Biochemist: The site on this toxin has an arginine at its centre, on a helix lined with both greasy and charged side chains. The target is a RelE/StbE-family mRNA interferase, the toxin half of a bacterial toxin-antitoxin pair, and the binder is a nanobody.

Target sequence: MKIISIKISSHYAKTFDCLPQRAQRKAIEKIKVFQENPFDLSLRTHPLSGKEYKTWAFWIDFRYRIKFFFLSEREVLFLEAGTHSIYK
Starting nanobody: EVQLQASGGGFVQPGGSLRLSCAASGSITIFLSVGWFRQAPGKEREFVSAIRVVGSTGSYYADSVKGRFTISRDNSKNTVYLQMNSLRAEDTATYYCAPYLKGSKEPFADYWGQGTQVTVSS

Structural biologist: That arginine is R25. Around it on the target lie Q21, Q24, I28, E29 and K32, with F16 and D17 to one side and I6 and I8 on a neighbouring strand. The nanobody covers R25 and I28 with its third loop, CDR3, while I30 and L32 in CDR1 meet I6, I31 and F16. Positions count straight along each chain. Everything here is computed, not measured: a structure prediction model's view of the interface stands in for the effect of each mutation.

Biochemist: I'll call the best sequence so far the parent sequence. The first candidate carries F to W at position 108 and D to Y at position 110, both in CDR3. Keep or toss, binding-wise?

Structural biologist: Toss; predicted binding worsens by a large margin. In the parent sequence, F108 lies against R25 and I28, and D110 just reaches K32. The model can't settle either new side chain. Two bulky aromatics may crowd this spot, but the pair can't be separated.

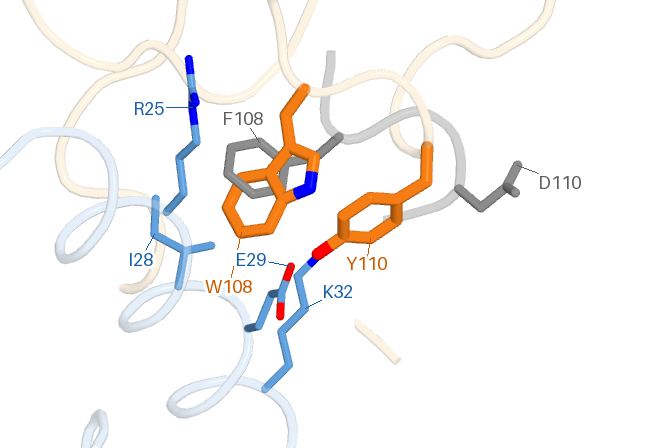
F108W and D110Y on the nanobody near target residues R25, I28, E29 and K32, with old side chains gray, new ones orange and the target blue. Each close-up shows one of several predicted models, with close polar atoms joined by dashes; the text goes by what most predictions agree on, which may be fewer bonds.

Biochemist: Verdict on F to V at position 108, alone?

Structural biologist: Beneficial, by prediction, and plainly so. V108 keeps I28 but gives up R25, while the backbone of P107 gains a hydrogen bond to R25. D110 now sits near E29, an unhelpful pairing of like charges. The smaller side chain probably lets the loop settle closer to the helix. V108 joins the parent sequence.

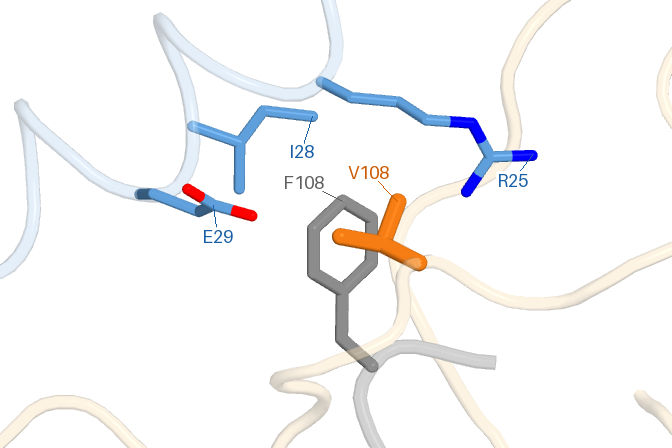
F108V beside target residues R25, I28 and E29.

Biochemist: Now L to V at position 101 with D to A at position 110. Predict the direction in which they shift affinity for the target.

Structural biologist: Upward; affinity is predicted to rise, again plainly. V101 still touches Q21, Q24 and R25 but lets go of I28. A110 keeps its backbone hydrogen bond to K32 and no longer brings a negative charge up to E29, which may be part of the gain. The backbones of G103 and E106 also pick up bonds to Q21 and R25. Both mutations are carried forward, their shares unknown.

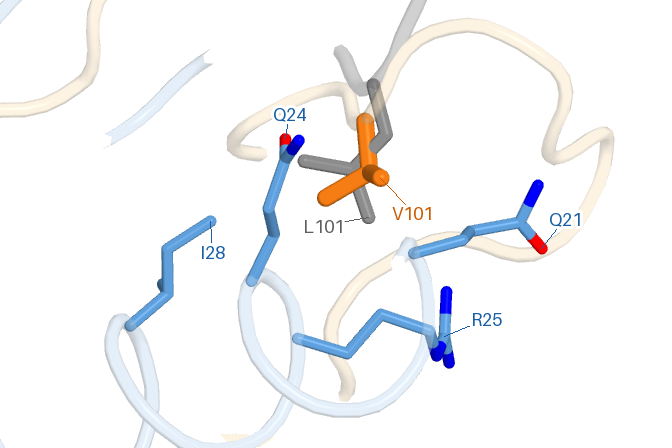
L101V beside target residues Q21, Q24, R25 and I28.

Biochemist: T to S at position 29, in CDR1: keep or toss?

Structural biologist: Either. Predicted binding is about the same, so the parent sequence stands. Both side chains only graze I8, and losing one methyl group there seems to matter little.

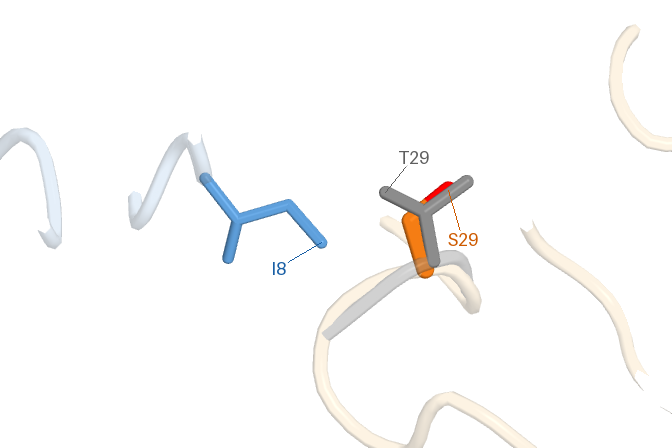
T29S near target residue I8.

Biochemist: Verdict on a four-part candidate: S to D at position 27, S to A at 104, P to G at 107 and Y to L at 111?

Structural biologist: Detrimental, with a large predicted loss. The parent sequence has S104 bonded to R25, the P107 backbone bonded to R25, and Y111 lying over I28 and K32. None of the four replacements gets a reliable position, so the contacts can't say which one does the harm.

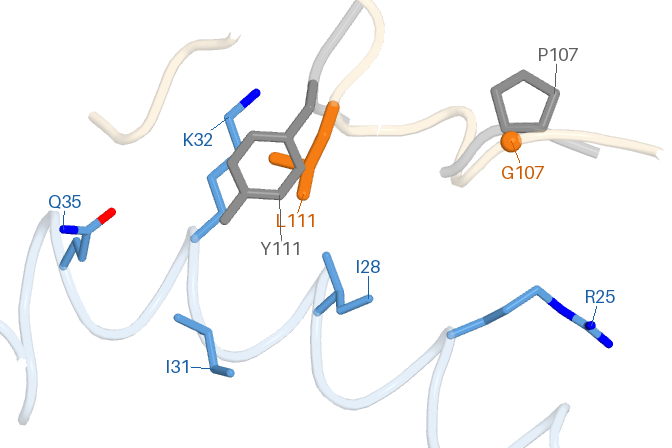
Y111L and P107G near target residues R25, I28, I31, K32 and Q35.

Biochemist: G to S at position 103 together with Y to V at position 111. Which way does affinity go?

Structural biologist: Downward; the predicted drop is large. V111 loses the side-chain contact with I28 and K32, leaving a backbone hydrogen bond to K32. W112 moves onto both residues, apparently without making up the difference. S103 also loses the backbone bond to Q21. Valine is probably too small to replace the tyrosine ring, though S103 may share the blame.

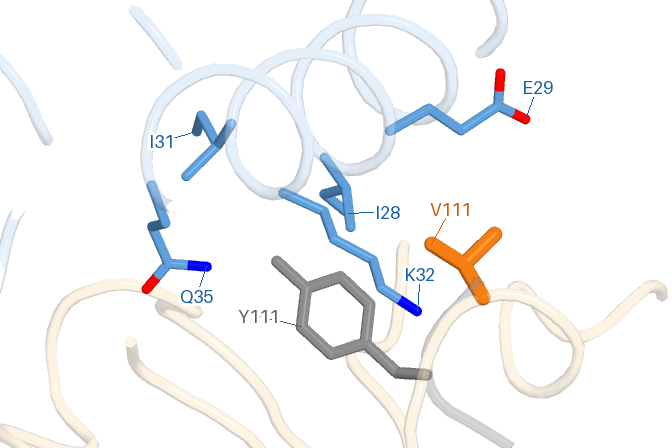
Y111V near target residues I28, E29, I31, K32 and Q35.

Biochemist: I to T at position 30 and S to G at position 104: keep or toss?

Structural biologist: Toss; binding is predicted to be far weaker. T30 still touches I6, but it is more polar than that greasy neighbour would favor. G104 has no side chain with which to hold R25, and the G103 backbone bond to Q21 goes too. Either mutation could be responsible.

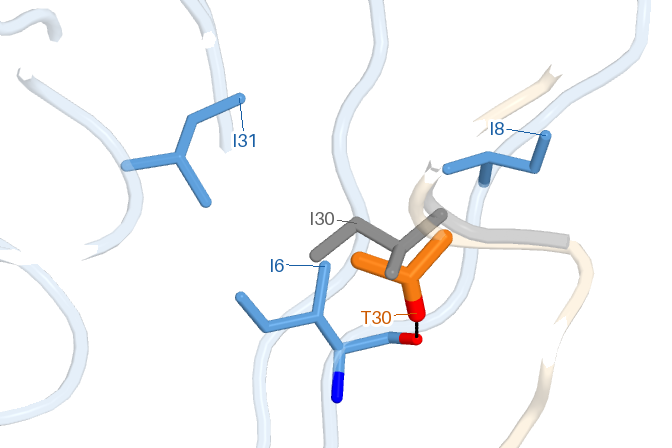
I30T near target residues I6, I8 and I31.

Biochemist: Verdict on E to D at position 106 with P to G at position 107?

Structural biologist: Neutral, as predicted; the parent sequence doesn't change. E106 meets R25 through its backbone, whereas D106 forms a salt bridge with it. G107 keeps the backbone bond to R25, but G103 loses its own to Q21. Gain and loss may simply cancel.

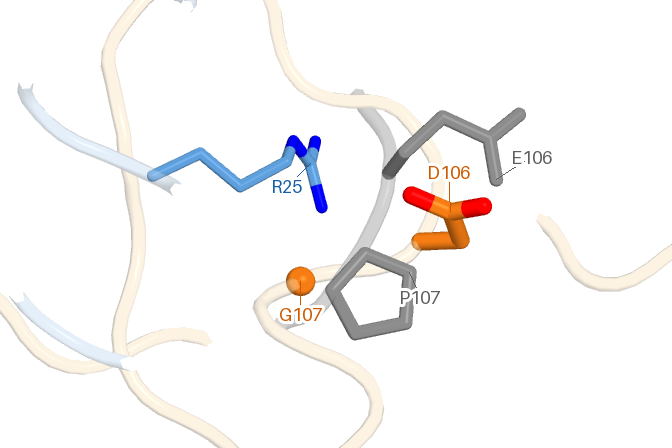
E106D and P107G around target residue R25.

Biochemist: Next, K to D at position 105, P to G at 107, V back to F at 108, and A to N at 110. Predict the direction.

Structural biologist: Downward, with a large expected drop in affinity. K105 had no steady partner, but V108 touched I28, and the backbones of P107 and A110 bonded to R25 and K32. The model places none of the new residues with confidence. G107 was tolerated alongside D106, so it is a weaker suspect, but nothing here isolates the cause.

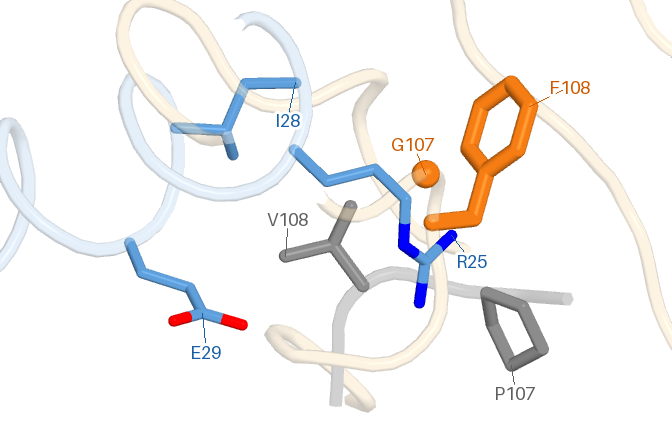
V108F and P107G, laid onto the parent's pose, near target residues R25, I28 and E29.

Biochemist: R to K at position 52, in CDR2. The charge is the same, so keep or toss?

Structural biologist: Toss; predicted binding is plainly worse. R52 forms a salt bridge with D17, and K52 finds no steady partner. The G103 backbone bond to Q21 also disappears. Positive charge alone seems not to be enough; the larger, flatter arginine head group probably suits D17 better.

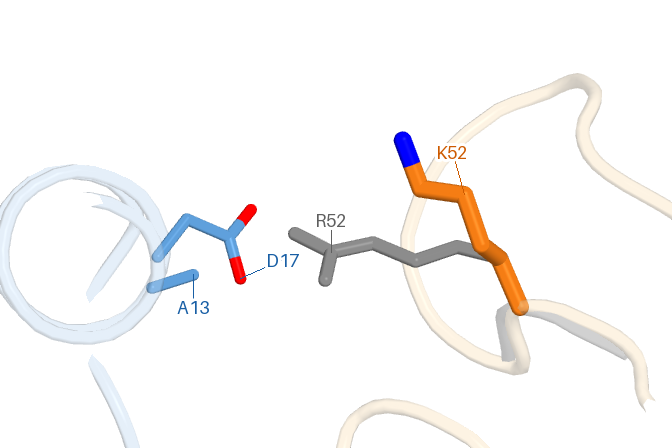
R52K near target residues A13 and D17.

Biochemist: Verdict on P to Y at position 99, V to S at 101, V to M at 108 and Y to W at 111?

Structural biologist: Detrimental; the modelled loss is large. The four original residues form much of the CDR3 surface over Q21, Q24, R25, I28 and K32. All four substitutes are left without a dependable position, and no single one can be blamed.

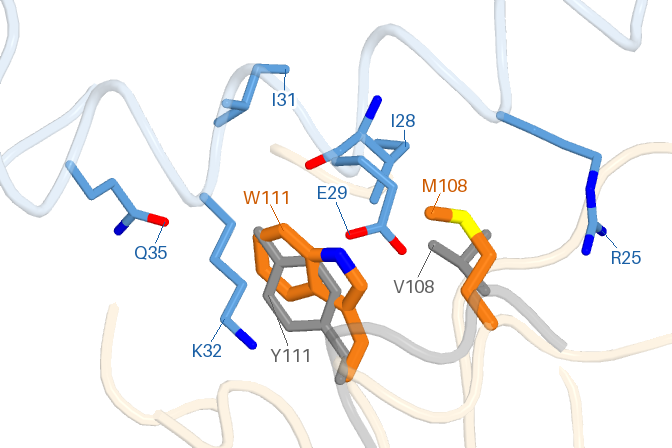
Y111W and V108M near target residues R25, I28, E29, I31, K32 and Q35.

Biochemist: V to F at position 101, by itself. Up or down?

Structural biologist: Downward; affinity is predicted to fall a long way, even though F101 touches more of the target. It reaches F16 and I28 as well as Q24 and R25, and E1 moves onto K32. But Q21 is lost, P99 comes off I28, and the G103 backbone bond to Q21 breaks. The likely reading is that the large ring displaces its neighbours.

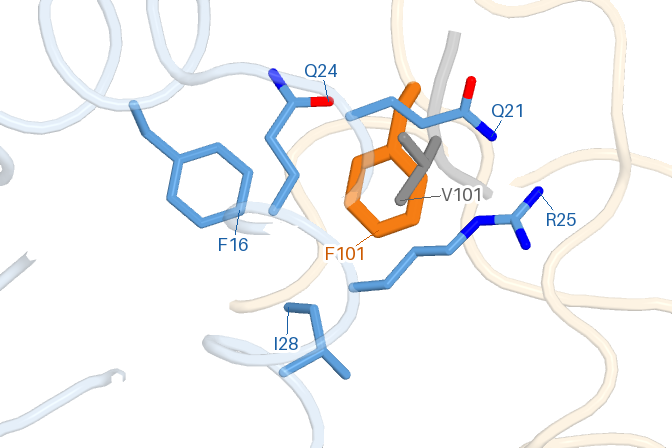
V101F among target residues F16, Q21, Q24, R25 and I28.

Biochemist: T to P at position 29, I to L at 30, G to P at 103 and S to A at 104: keep or toss?

Structural biologist: Toss; binding is predicted to be much worse. L30 does touch I31 as well as I6. Against that, A104 lacks the hydroxyl that bonded to R25 and has only a backbone bond to Q21, while P103 trades its backbone bond for side-chain contact with Q21. The lost grip on R25 may weigh most, but the four arrive together.

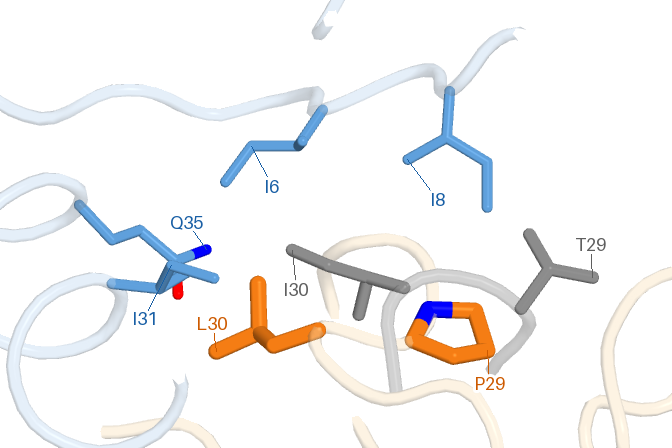
I30L and T29P near target residues I6, I8, I31 and Q35.

Biochemist: Verdict on L to V at position 32 with G to P at position 103?

Structural biologist: Detrimental, with a large predicted loss. L32 touches A13 and F16; the shorter V32 keeps only F16. P103 again replaces a backbone bond to Q21 with side-chain contact. Valine may underfill the greasy patch, but P103 is an equal suspect.

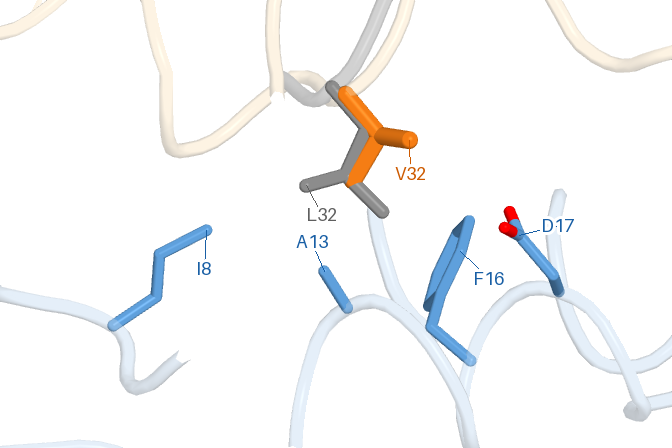
L32V near target residues I8, A13, F16 and D17.

Biochemist: S to G at position 56, P to G at 107, A to Y at 109 and A to S at 110. Predict the shift.

Structural biologist: Downward; affinity is expected to drop plainly. Position 56 has no steady contact either way, and S110 keeps the backbone bond to K32. Y109 only brushes E29. Meanwhile the backbone bonds from G103, E106 and P107 vanish, as does V2's contact with Q35. The loop has probably shifted, for reasons the contacts don't pin down.

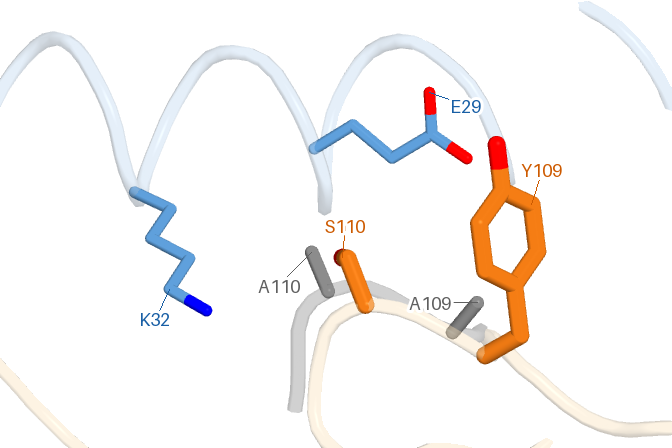
A110S and A109Y near target residues E29 and K32.

Biochemist: L to S at position 32, G to M at 103, S to P at 104 and V to H at 108: keep or toss?

Structural biologist: Toss; predicted binding is far worse, and none of the four new side chains is placed reliably. A small polar serine is a poor match for A13 and F16, which may contribute, but the other three cloud the picture.

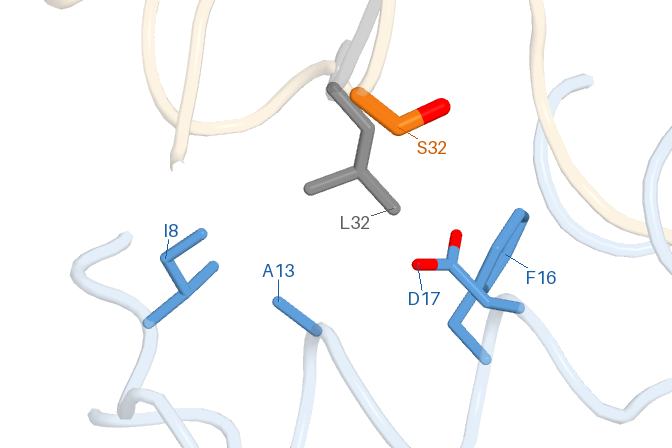
L32S, laid onto the parent's pose, near target residues I8, A13, F16 and D17.

Biochemist: Verdict on I to V at position 30 with V to A at position 101?

Structural biologist: Detrimental, by a plain predicted margin. V30 keeps I6, while A101 keeps Q24 and R25 but loses Q21. A new K102 backbone bond to Q24 and a V108 contact with R25 don't rescue it. Both side chains shrink, so both may leave the surface less well filled.

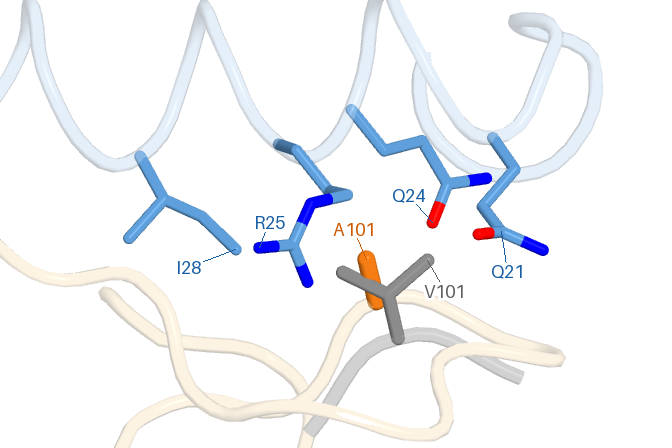
V101A near target residues Q21, Q24, R25 and I28.

Biochemist: A CDR1 set: T to S at position 29, I to F at 30, S to N at 33 and V to M at 34. Which direction?

Structural biologist: Upward; affinity is predicted to rise plainly. F30 covers I31 as well as I6, F31 now reaches I28, and E1 gains K32 while V2 loses Q35. Positions 33 and 34 touch nothing steadily, and S29 was neutral alone. The larger greasy ring at 30 is a reasonable explanation, not an isolated one. All four enter the parent sequence.

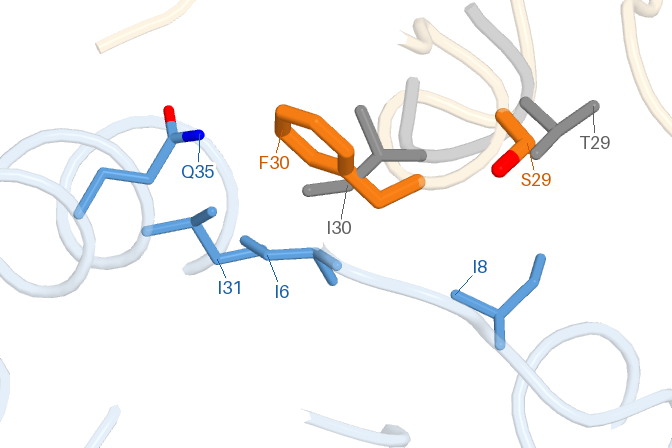
I30F and T29S near target residues I6, I8, I31 and Q35.

Biochemist: F back to I at position 30, with V to A at 53, E to D at 106 and P to G at 107: keep or toss?

Structural biologist: Toss; predicted binding is plainly worse. I30 leaves I6 and I31 and, like A53, only skims I8. D106 has its salt bridge to R25, and Y111 gains a side-chain hydrogen bond to the backbone of I28, yet neither compensates. The 106 and 107 pair was neutral earlier, so suspicion falls on positions 30 and 53.

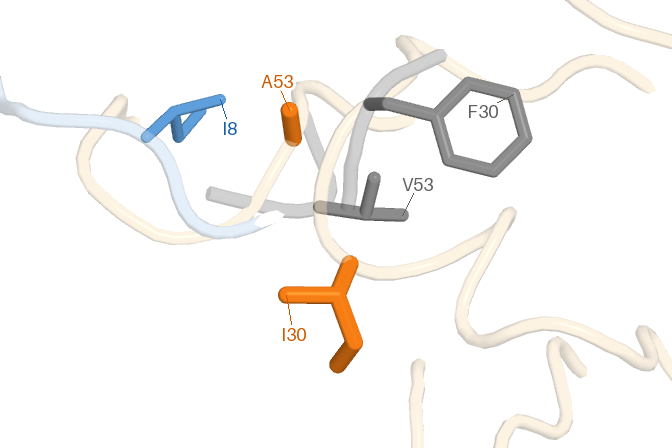
F30I and V53A near target residue I8, with the old binder laid onto the new pose.

Biochemist: So which sequence finishes as the overall best?

Structural biologist: The parent sequence with S29, F30, N33, M34, V101, V108 and A110, predicted to be far better than the start.

Final nanobody: EVQLQASGGGFVQPGGSLRLSCAASGSISFFLNMGWFRQAPGKEREFVSAIRVVGSTGSYYADSVKGRFTISRDNSKNTVYLQMNSLRAEDTATYYCAPYVKGSKEPVAAYWGQGTQVTVSS

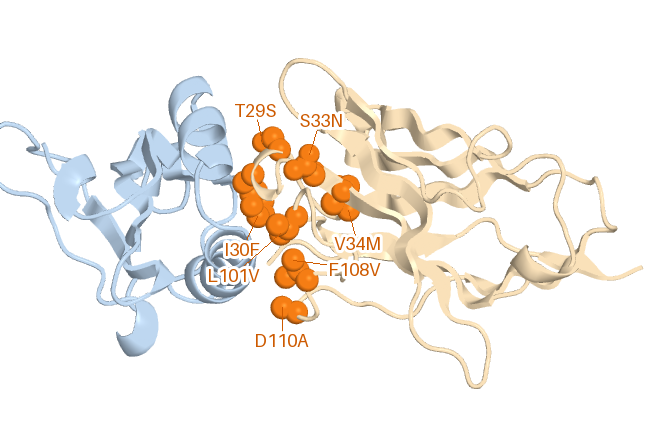
The whole final complex, with the target pale blue, the nanobody pale orange and the side chains that differ from the start shown as orange spheres.

Biochemist: What does this target want from a binder, then?

Structural biologist: The predictions favor a compact, greasy CDR3 over the R25 and I28 helix face. Valine is the best choice tried at 101 and 108. At 101, phenylalanine alone is much worse, and at 108, valine alone beats phenylalanine. Tyrosine at 111 should stay over I28 and K32; leucine, valine and tryptophan all appear only in losing combinations.

Biochemist: And the polar contacts?

Structural biologist: Keep arginine at 52 for D17, since lysine alone loses ground. Keep serine at 104 for R25 and glycine at 103, whose replacements always come in losing groups. At 110, a small, uncharged alanine avoids crowding E29 with negative charge, though its benefit was never isolated. Aspartate at 106 with glycine at 107 looks tolerable, not better.

Biochemist: And CDR1?

Structural biologist: Leucine at 32 suits A13 and F16, and phenylalanine at 30 suits I6 and I31, both with the doubt that comes from grouped mutations. What to avoid is extra bulk in the middle of CDR3, polar or undersized side chains on greasy patches, and the assumption that more contacts mean stronger predicted binding. Whether any of these sequences really binds remains unknown.